# A nanobody against the C-terminal domain of Spo0A

The surface this nanobody covers consists of neighboring helices and an adjoining loop on the C-terminal domain of Ruminococcus Spo0A, a sporulation initiation factor. Every structure and effect on binding described here is computed, not measured.

Target sequence: MNNVVAIIVKTLLNLGIAPNTKGYHYLRDVIFMCVTSNEHITNFSKTLYAKLADKYQTSECSIERAVRHAIKSGWYRHNEELAEKIFMNTLQSTNDIPTNSVFISTVSEWIRINCADLL

Starting binder: QVQLVETGGGLVQPGGSLRLSCTASGYTYDDYGDNWVRQAPGKGLEWLSGISDSGNNIYYVDSVKGRFTISRDNAKNTLYLQMNSLQPDDTAVYFCARKVVDLQRLTITFYWGQGTQVTVSS

The two are predicted to dock like this:
Amino acid sequence: MNNVVAIIVKTLLNLGIAPNTKGYHYLRDVIFMCVTSNEHITNFSKTLYAKLADKYQTSECSIERAVRHAIKSGWYRHNEELAEKIFMNTLQSTNDIPTNSVFISTVSEWIRINCADLL
Amino acid sequence: QVQLVETGGGLVQPGGSLRLSCTASGYTYDDYGDNWVRQAPGKGLEWLSGISDSGNNIYYVDSVKGRFTISRDNAKNTLYLQMNSLQPDDTAVYFCARKVVDLQRLTITFYWGQGTQVTVSS
Repeated sequence: MNNVVAIIVKTLLNLGIAPNTKGYHYLRDVIFMCVTSNEHITNFSKTLYAKLADKYQTSECSIERAVRHAIKSGWYRHNEELAEKIFMNTLQSTNDIPTNSVFISTVSEWIRINCADLL
Repeated sequence: QVQLVETGGGLVQPGGSLRLSCTASGYTYDDYGDNWVRQAPGKGLEWLSGISDSGNNIYYVDSVKGRFTISRDNAKNTLYLQMNSLQPDDTAVYFCARKVVDLQRLTITFYWGQGTQVTVSS
């Protein structure tokens, strides 16, 4: 079994992301690319969304929207303790829902740091 | 399929330098990372250095920082390790390894070369 994928899936479900949505599959795949890459995450959304658009035969705009809907719809179902561990600096603003870029980069870095043995 | 061939090993005196090369063939995708790993006599594998496919992100284990420099030439599909200030405990077989990611299957595969011997001895 690929432990990296399992950790990503568990993390997304605990952050409230519904597994029956397109956004879930896009988040799983993009976080997989971020966690497994030797690249720093700088312009990842342009390159990564292009790879997803090719895999899923859709537009980057559709991917962005589906990811946004998945994050927003799931945010109030998340495990509060885990969300605080992952997003503690970003959860102190008046806007609790992270942007797509913040969600992806923060979750990816948390997994990379806390699960380094699996990389 | 990816095939990796290391060259540039040999015998060198303490304080000397060597440049290792690793040429890849058969690869058609860009979503990978390259690494140098060594195995000293009677020891396990030791990861030394990694570089991203763009060349912009570079990592070293503490024991080789400042002495070893990883680089790559994407036009030649070749990975390099410049080794300076070599000491006897750098004696090992040196391997290059390429991480290949398959986004369709969400899998990671490492391809390894056969290795090149580096011996640091007076």

Numbering runs sequentially along each chain, not by an antibody scheme. Each variant edits the incumbent, the best binder so far, and is compared with it.

## The binding loops CDR1, CDR2 and CDR3

Problem: The starting binder has no reliable pose from which to read contacts. What comes of changing glycine 33 to aspartate, tyrosine 59 to glycine and threonine 107 to glutamine?

Solution: The combination is predicted to be very helpful and becomes the incumbent. Asp33 rests against target Asn38 and hydrogen-bonds to its backbone, Gln107 grazes target Asn2 and Phe32, and Gly59 makes no lasting contact. No single edit can take the credit.

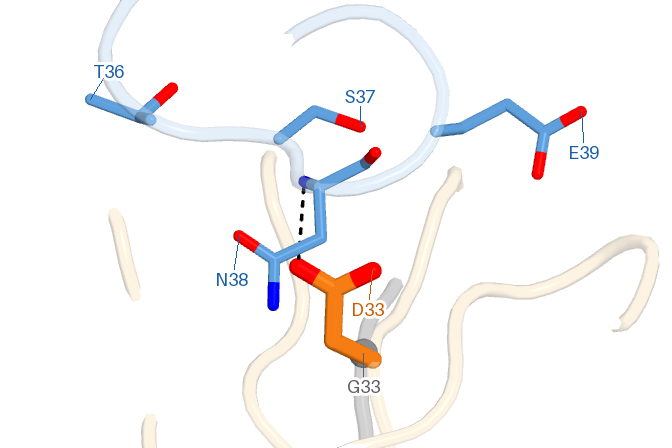
Glycine 33 to aspartate beside target Thr36, Ser37, Asn38 and Glu39, with the old side chain gray, the new one orange and target residues blue. These views use one predicted model apiece and draw its polar contacts as dashes; some don't hold up in repeat predictions, and the text doesn't count them.

Problem: In CDR3, Leu106 lies against target Val5, Arg28, Asp29 and Phe32, and its backbone hydrogen-bonds to target Asn2. What does changing leucine 106 to glycine do?

Solution: The edit is computed to be strongly unfavorable. No reliable pose remains, probably because glycine gives up hydrophobic packing and loosens the loop.

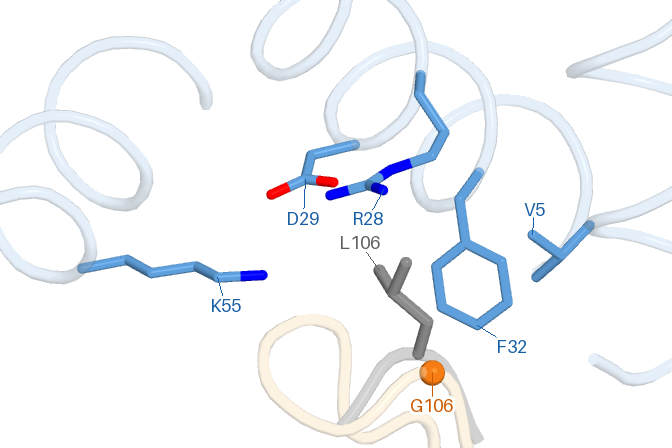
Leucine 106 to glycine, overlaid on the earlier pose, with target Val5, Arg28, Asp29 and Phe32.

Problem: Binder Asp33 and Lys99 hydrogen-bond to the target backbone at Asn38 and Thr36 respectively, while Gln107 grazes target Asn2 and Phe32. How do aspartate 33 to glycine, lysine 99 to arginine and glutamine 107 to threonine fare together?

Solution: They are predicted to be helpful and are carried forward. Arg99 keeps the bond to target Thr36 and adds side-chain and backbone bonds to Asn38, plausibly helped by arginine's branched hydrogen-bonding tip. Gly33 and Thr107 only brush the target. Binder Asp31 trades target Met33, His40 and a Lys51 salt bridge for Ser37 and Asn38. Of the first variant's edits only Gly59 remains, suggesting that it matters, though it is not isolated.

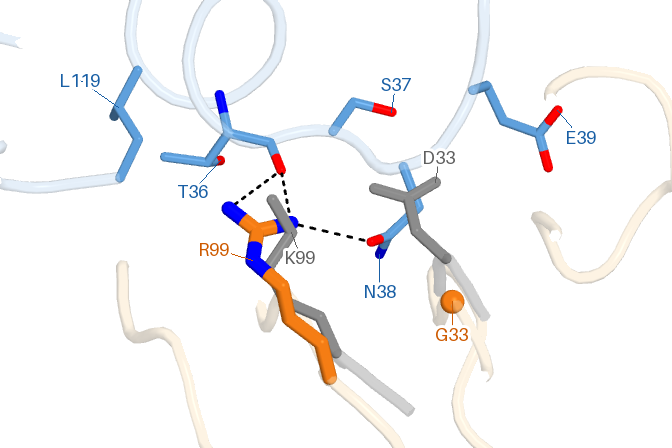
Lysine 99 to arginine and aspartate 33 to glycine, with target Thr36, Ser37, Asn38 and Glu39.

Problem: Tyr32 in CDR1 has only a glancing contact with target Asn38. What follows from changing tyrosine 32 to phenylalanine?

Solution: Removing the hydroxyl is predicted to be very harmful, and the binder can no longer be placed with confidence. So faint a contact does not explain this; the hydroxyl may support the binder's own loops.

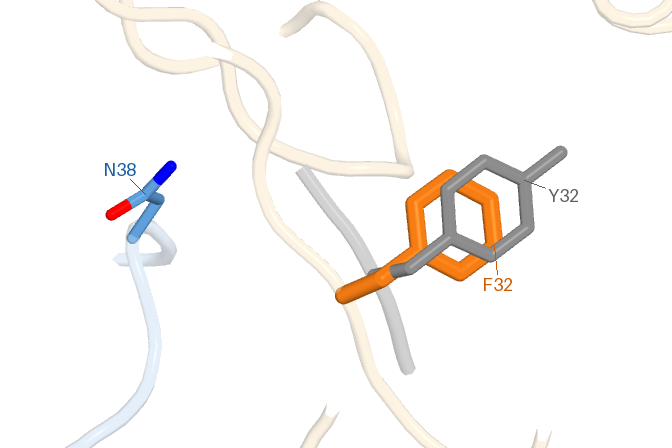
Tyrosine 32 to phenylalanine near target Asn38.

## Around the target's helices

Problem: Arg105 in CDR3 has no consistent partner on the target. Does changing arginine 105 to glutamate matter?

Solution: The charge reversal is predicted to be harmless but no real gain, so the incumbent stays. Glu105 also lacks a partner, suggesting that this position faces solvent.

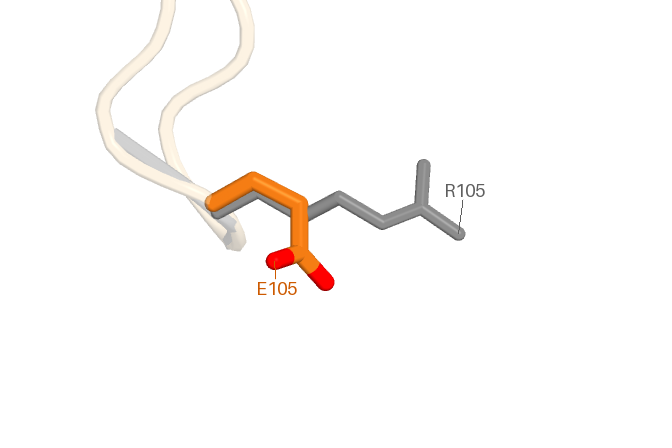
Arginine 105 to glutamate, with no target residue near enough to draw.

Problem: Binder Gly33 brushes target Asn38, and Ile108 sits against target Thr36. Binder Leu103 contacts target Asp29, Met33 and Lys51, and its backbone bonds to Lys55. What about glycine 33 to leucine, leucine 103 to isoleucine and isoleucine 108 to valine?

Solution: This set is computed to be unfavorable. Leu33 meets target Asn38 and Val108 adds target Met1 and Phe32, but Ile103 loses target Asp29 and Lys51. Binder Asp31 also lets go of target Ser37 and the Asn38 backbone. The losses may outweigh the added packing.

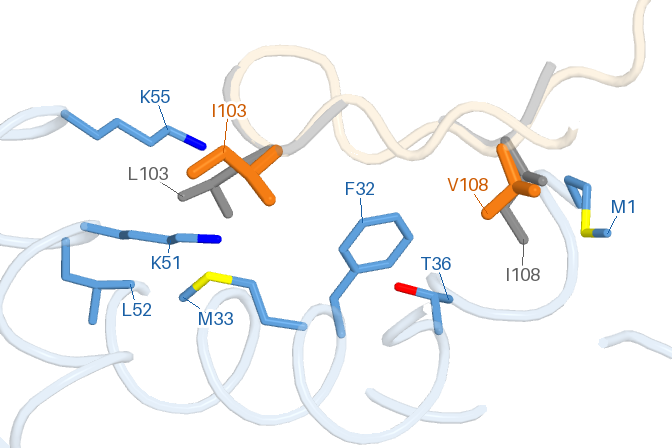
Leucine 103 to isoleucine and isoleucine 108 to valine, with target Met1, Phe32, Met33, Thr36 and Lys51.

Problem: Binder Gln104 leans on target Lys55. What is the effect of glutamine 104 to tyrosine?

Solution: It is computed to be neutral and is not kept. Tyr104 retains that packing and hydrogen-bonds to target Asp54, but binder Asn57 loses target His40, perhaps canceling the gain.

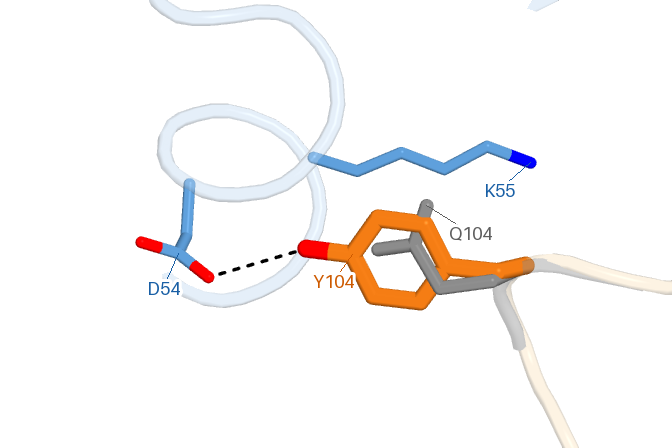
Glutamine 104 to tyrosine beside target Asp54 and Lys55.

Problem: Binder Leu103 nestles among target Asp29, Met33 and Lys51. How does leucine 103 to arginine fare?

Solution: Arginine is predicted to be harmful here. It keeps target Met33, Lys51 and the bond to Lys55, but loses Asp29 and brings a positive charge close to Lys51. Poorer fit and repulsion likely outweigh a new backbone bond from binder Gln104 to target Lys55.

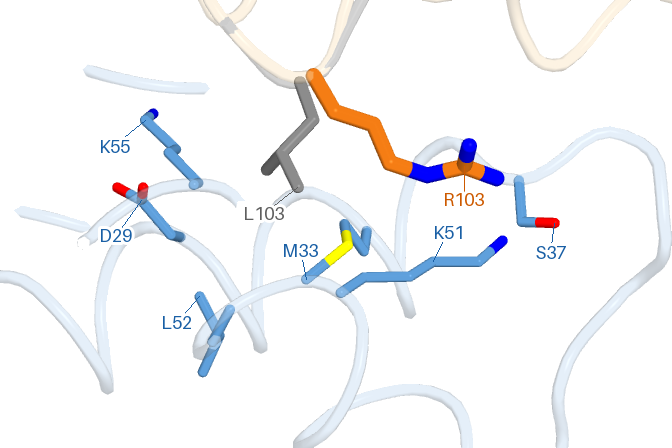
Leucine 103 to arginine among target Asp29, Met33, Lys51 and Lys55.

## The target's loop and the adjoining helix

Problem: Ser54 in CDR2 hydrogen-bonds to target Glu39 through both backbone and side chain. What does serine 54 to arginine bring?

Solution: The predicted effect is negligible, and the incumbent stands. Arg54 lies against target Glu39 without a salt bridge, and binder positions 52 and 54 lose their hydrogen bonds to it. Packing may roughly compensate.

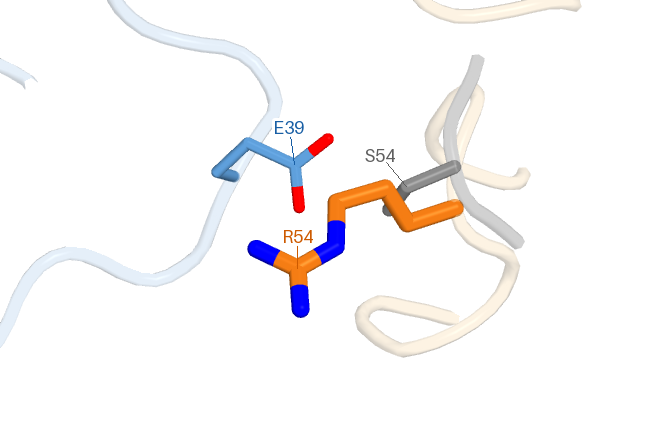
Serine 54 to arginine beside target Glu39.

Problem: Binder Thr107 skims target Asn2 and Phe32. What happens on changing threonine 107 to tyrosine?

Solution: The larger residue is computed to be unfavorable. Tyr107 only skims target Phe32, while binder Asp31 loses target Ser37 and binder Arg99 loses its backbone bond to target Asn38. The ring may shift how the binder sits.

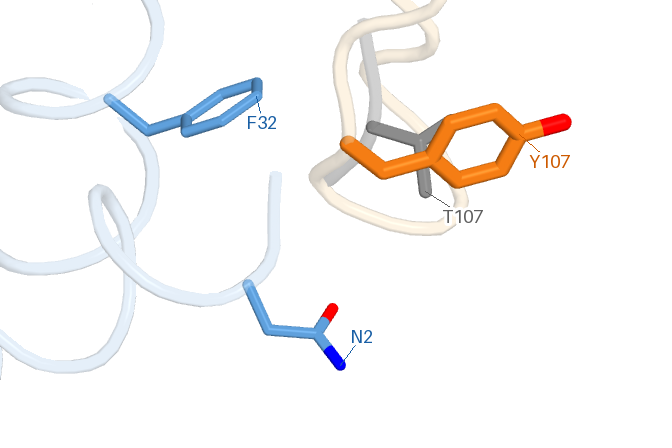
Threonine 107 to tyrosine near target Asn2 and Phe32.

Problem: Binder Ile108 rests on target Thr36. How does the design respond to isoleucine 108 to proline?

Solution: Proline is predicted to be very harmful, leaving no dependable pose. Its constrained backbone and missing amide hydrogen probably distort CDR3.

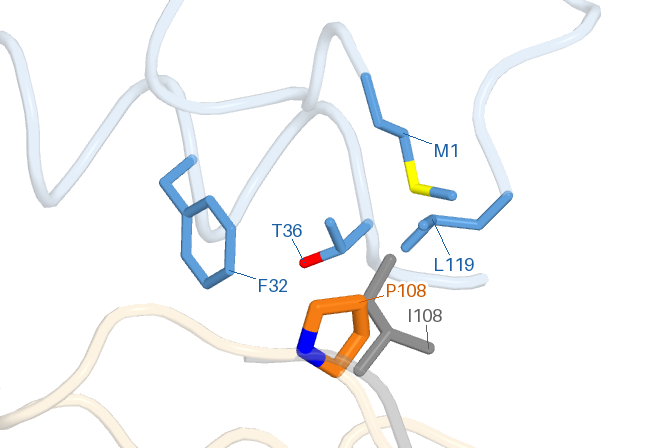
Isoleucine 108 to proline with target Met1, Phe32, Thr36 and Leu119.

Problem: Binder Asp53 sits near the like-charged target Glu39, Arg99 bonds to target Thr36 and Asn38, and Val101 covers target Phe32 and Thr36. What results from aspartate 53 to lysine, arginine 99 to glycine and valine 101 to threonine?

Solution: Together they are computed to be strongly unfavorable, and no trustworthy pose emerges. Losing arginine's bonds and putting a hydroxyl into a nonpolar contact are plausible causes, but the edits cannot be separated.

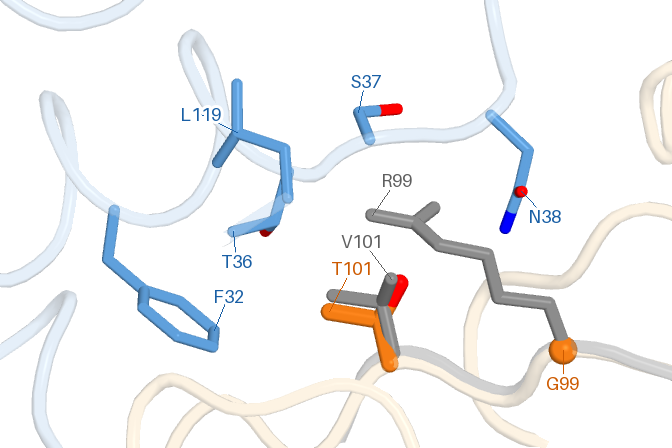
Valine 101 to threonine and arginine 99 to glycine, overlaid on the earlier pose, with target Phe32, Thr36, Ser37 and Asn38.

Problem: Binder Ser54 bonds to target Glu39, Leu103 contacts target Asp29, Met33 and Lys51, and Leu106 contacts target Arg28, Asp29 and Phe32. What about serine 54 to histidine, leucine 103 to tyrosine and leucine 106 to valine?

Solution: This variant is predicted to be very harmful. His54 swaps the side-chain bond to target Glu39 for packing, Tyr103 lies on target Phe32 and Met33, and Val106 reaches only target Phe32. Uncovering target Arg28, Asp29 and Lys51 may cost more than new contacts elsewhere repay.

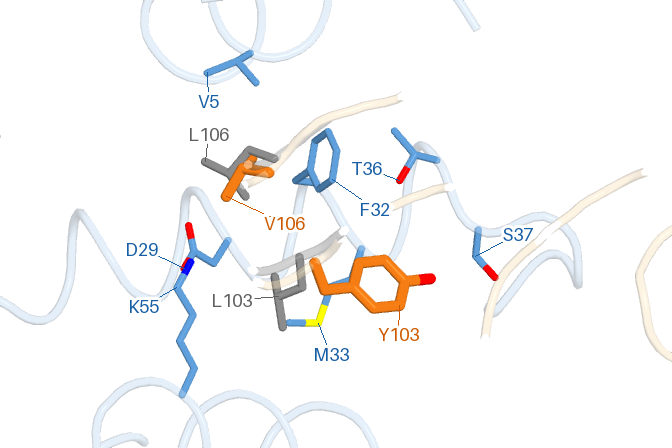
Leucine 103 to tyrosine and leucine 106 to valine, with target Asp29, Phe32, Met33 and Lys55.

Problem: Binder Asp53 lies close to target Glu39, another acidic residue. What does aspartate 53 to serine do alone?

Solution: The edit is computed to be favorable and joins the incumbent. Ser53 hydrogen-bonds to target Glu39, so a small hydroxyl appears to replace repulsion with attraction.

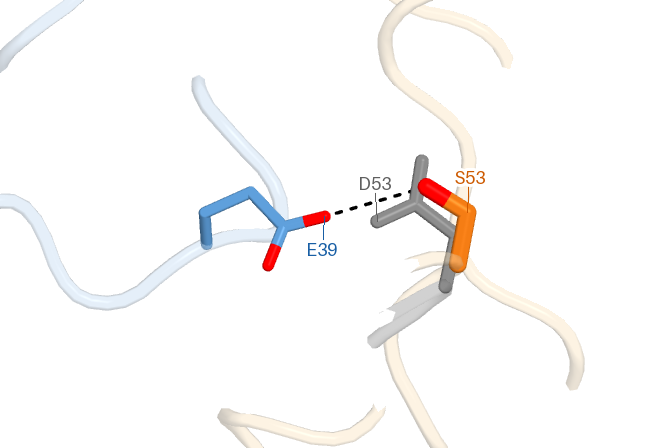
Aspartate 53 to serine beside target Glu39.

Problem: Binder Gly33 brushes target Asn38, while Ser53 bonds to target Glu39 and binder Asn56 just reaches it. How do glycine 33 to arginine, serine 53 to leucine and asparagine 56 to serine fare?

Solution: The trio is predicted to be very harmful. Arg33 lies against target Asn38, and Ser56 and the Leu53 backbone bond to target Glu39. However, the Ser53 hydroxyl is gone, and binder Asp31 loses target Ser37 and the Asn38 backbone. The same Asp31 losses accompany Leu33, hinting that bulk at binder position 33 displaces it.

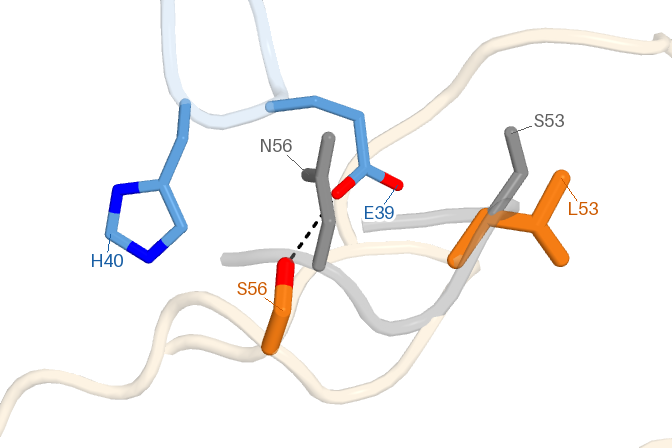
Asparagine 56 to serine and serine 53 to leucine near target Glu39 and His40.

## The whole interface

The best design carries aspartate 53 to serine, tyrosine 59 to glycine and lysine 99 to arginine. It is computed to be far more favorable than the start, with a confidently modelled interface.

Its sequence: QVQLVETGGGLVQPGGSLRLSCTASGYTYDDYGDNWVRQAPGKGLEWLSGISSSGNNIGYVDSVKGRFTISRDNAKNTLYLQMNSLQPDDTAVYFCARRVVDLQRLTITFYWGQGTQVTVSS

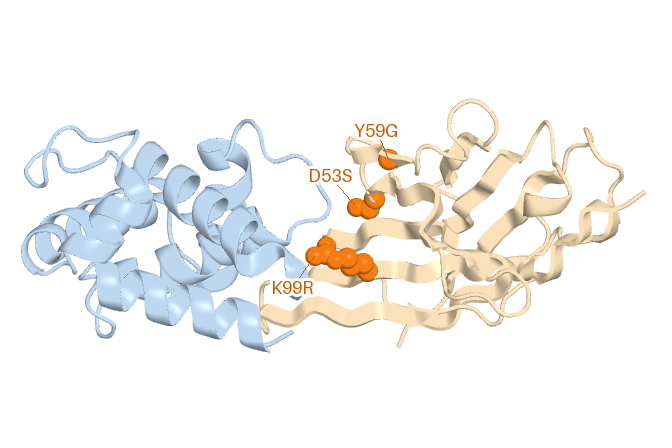
The final complex, with the target pale blue, the binder pale orange and side chains that differ from the start as orange spheres.

Against the target's helices, the predictions favor aliphatic CDR3 side chains: Val101 and Ile108 over target Thr36, Leu103 over target Met33 and Lys51, and Leu106 over target Arg28, Asp29 and Phe32. Along the target's loop they favor hydrogen bonds: binder Arg99 to target Thr36 and Asn38, binder Asp31 to target Ser37 and Asn38, binder Asn57 to target Asn38 and His40, and binder serines 52 to 54 around target Glu39.

Binder positions 54, 104 and 105 tolerate the single edits tried. The predictions favor keeping binder Tyr32 and, less certainly, Gly33 and Gly59. They disfavor like charges beside target Glu39 or Lys51 and, in the binder, glycine at 106, tyrosine at 107 and proline at 108.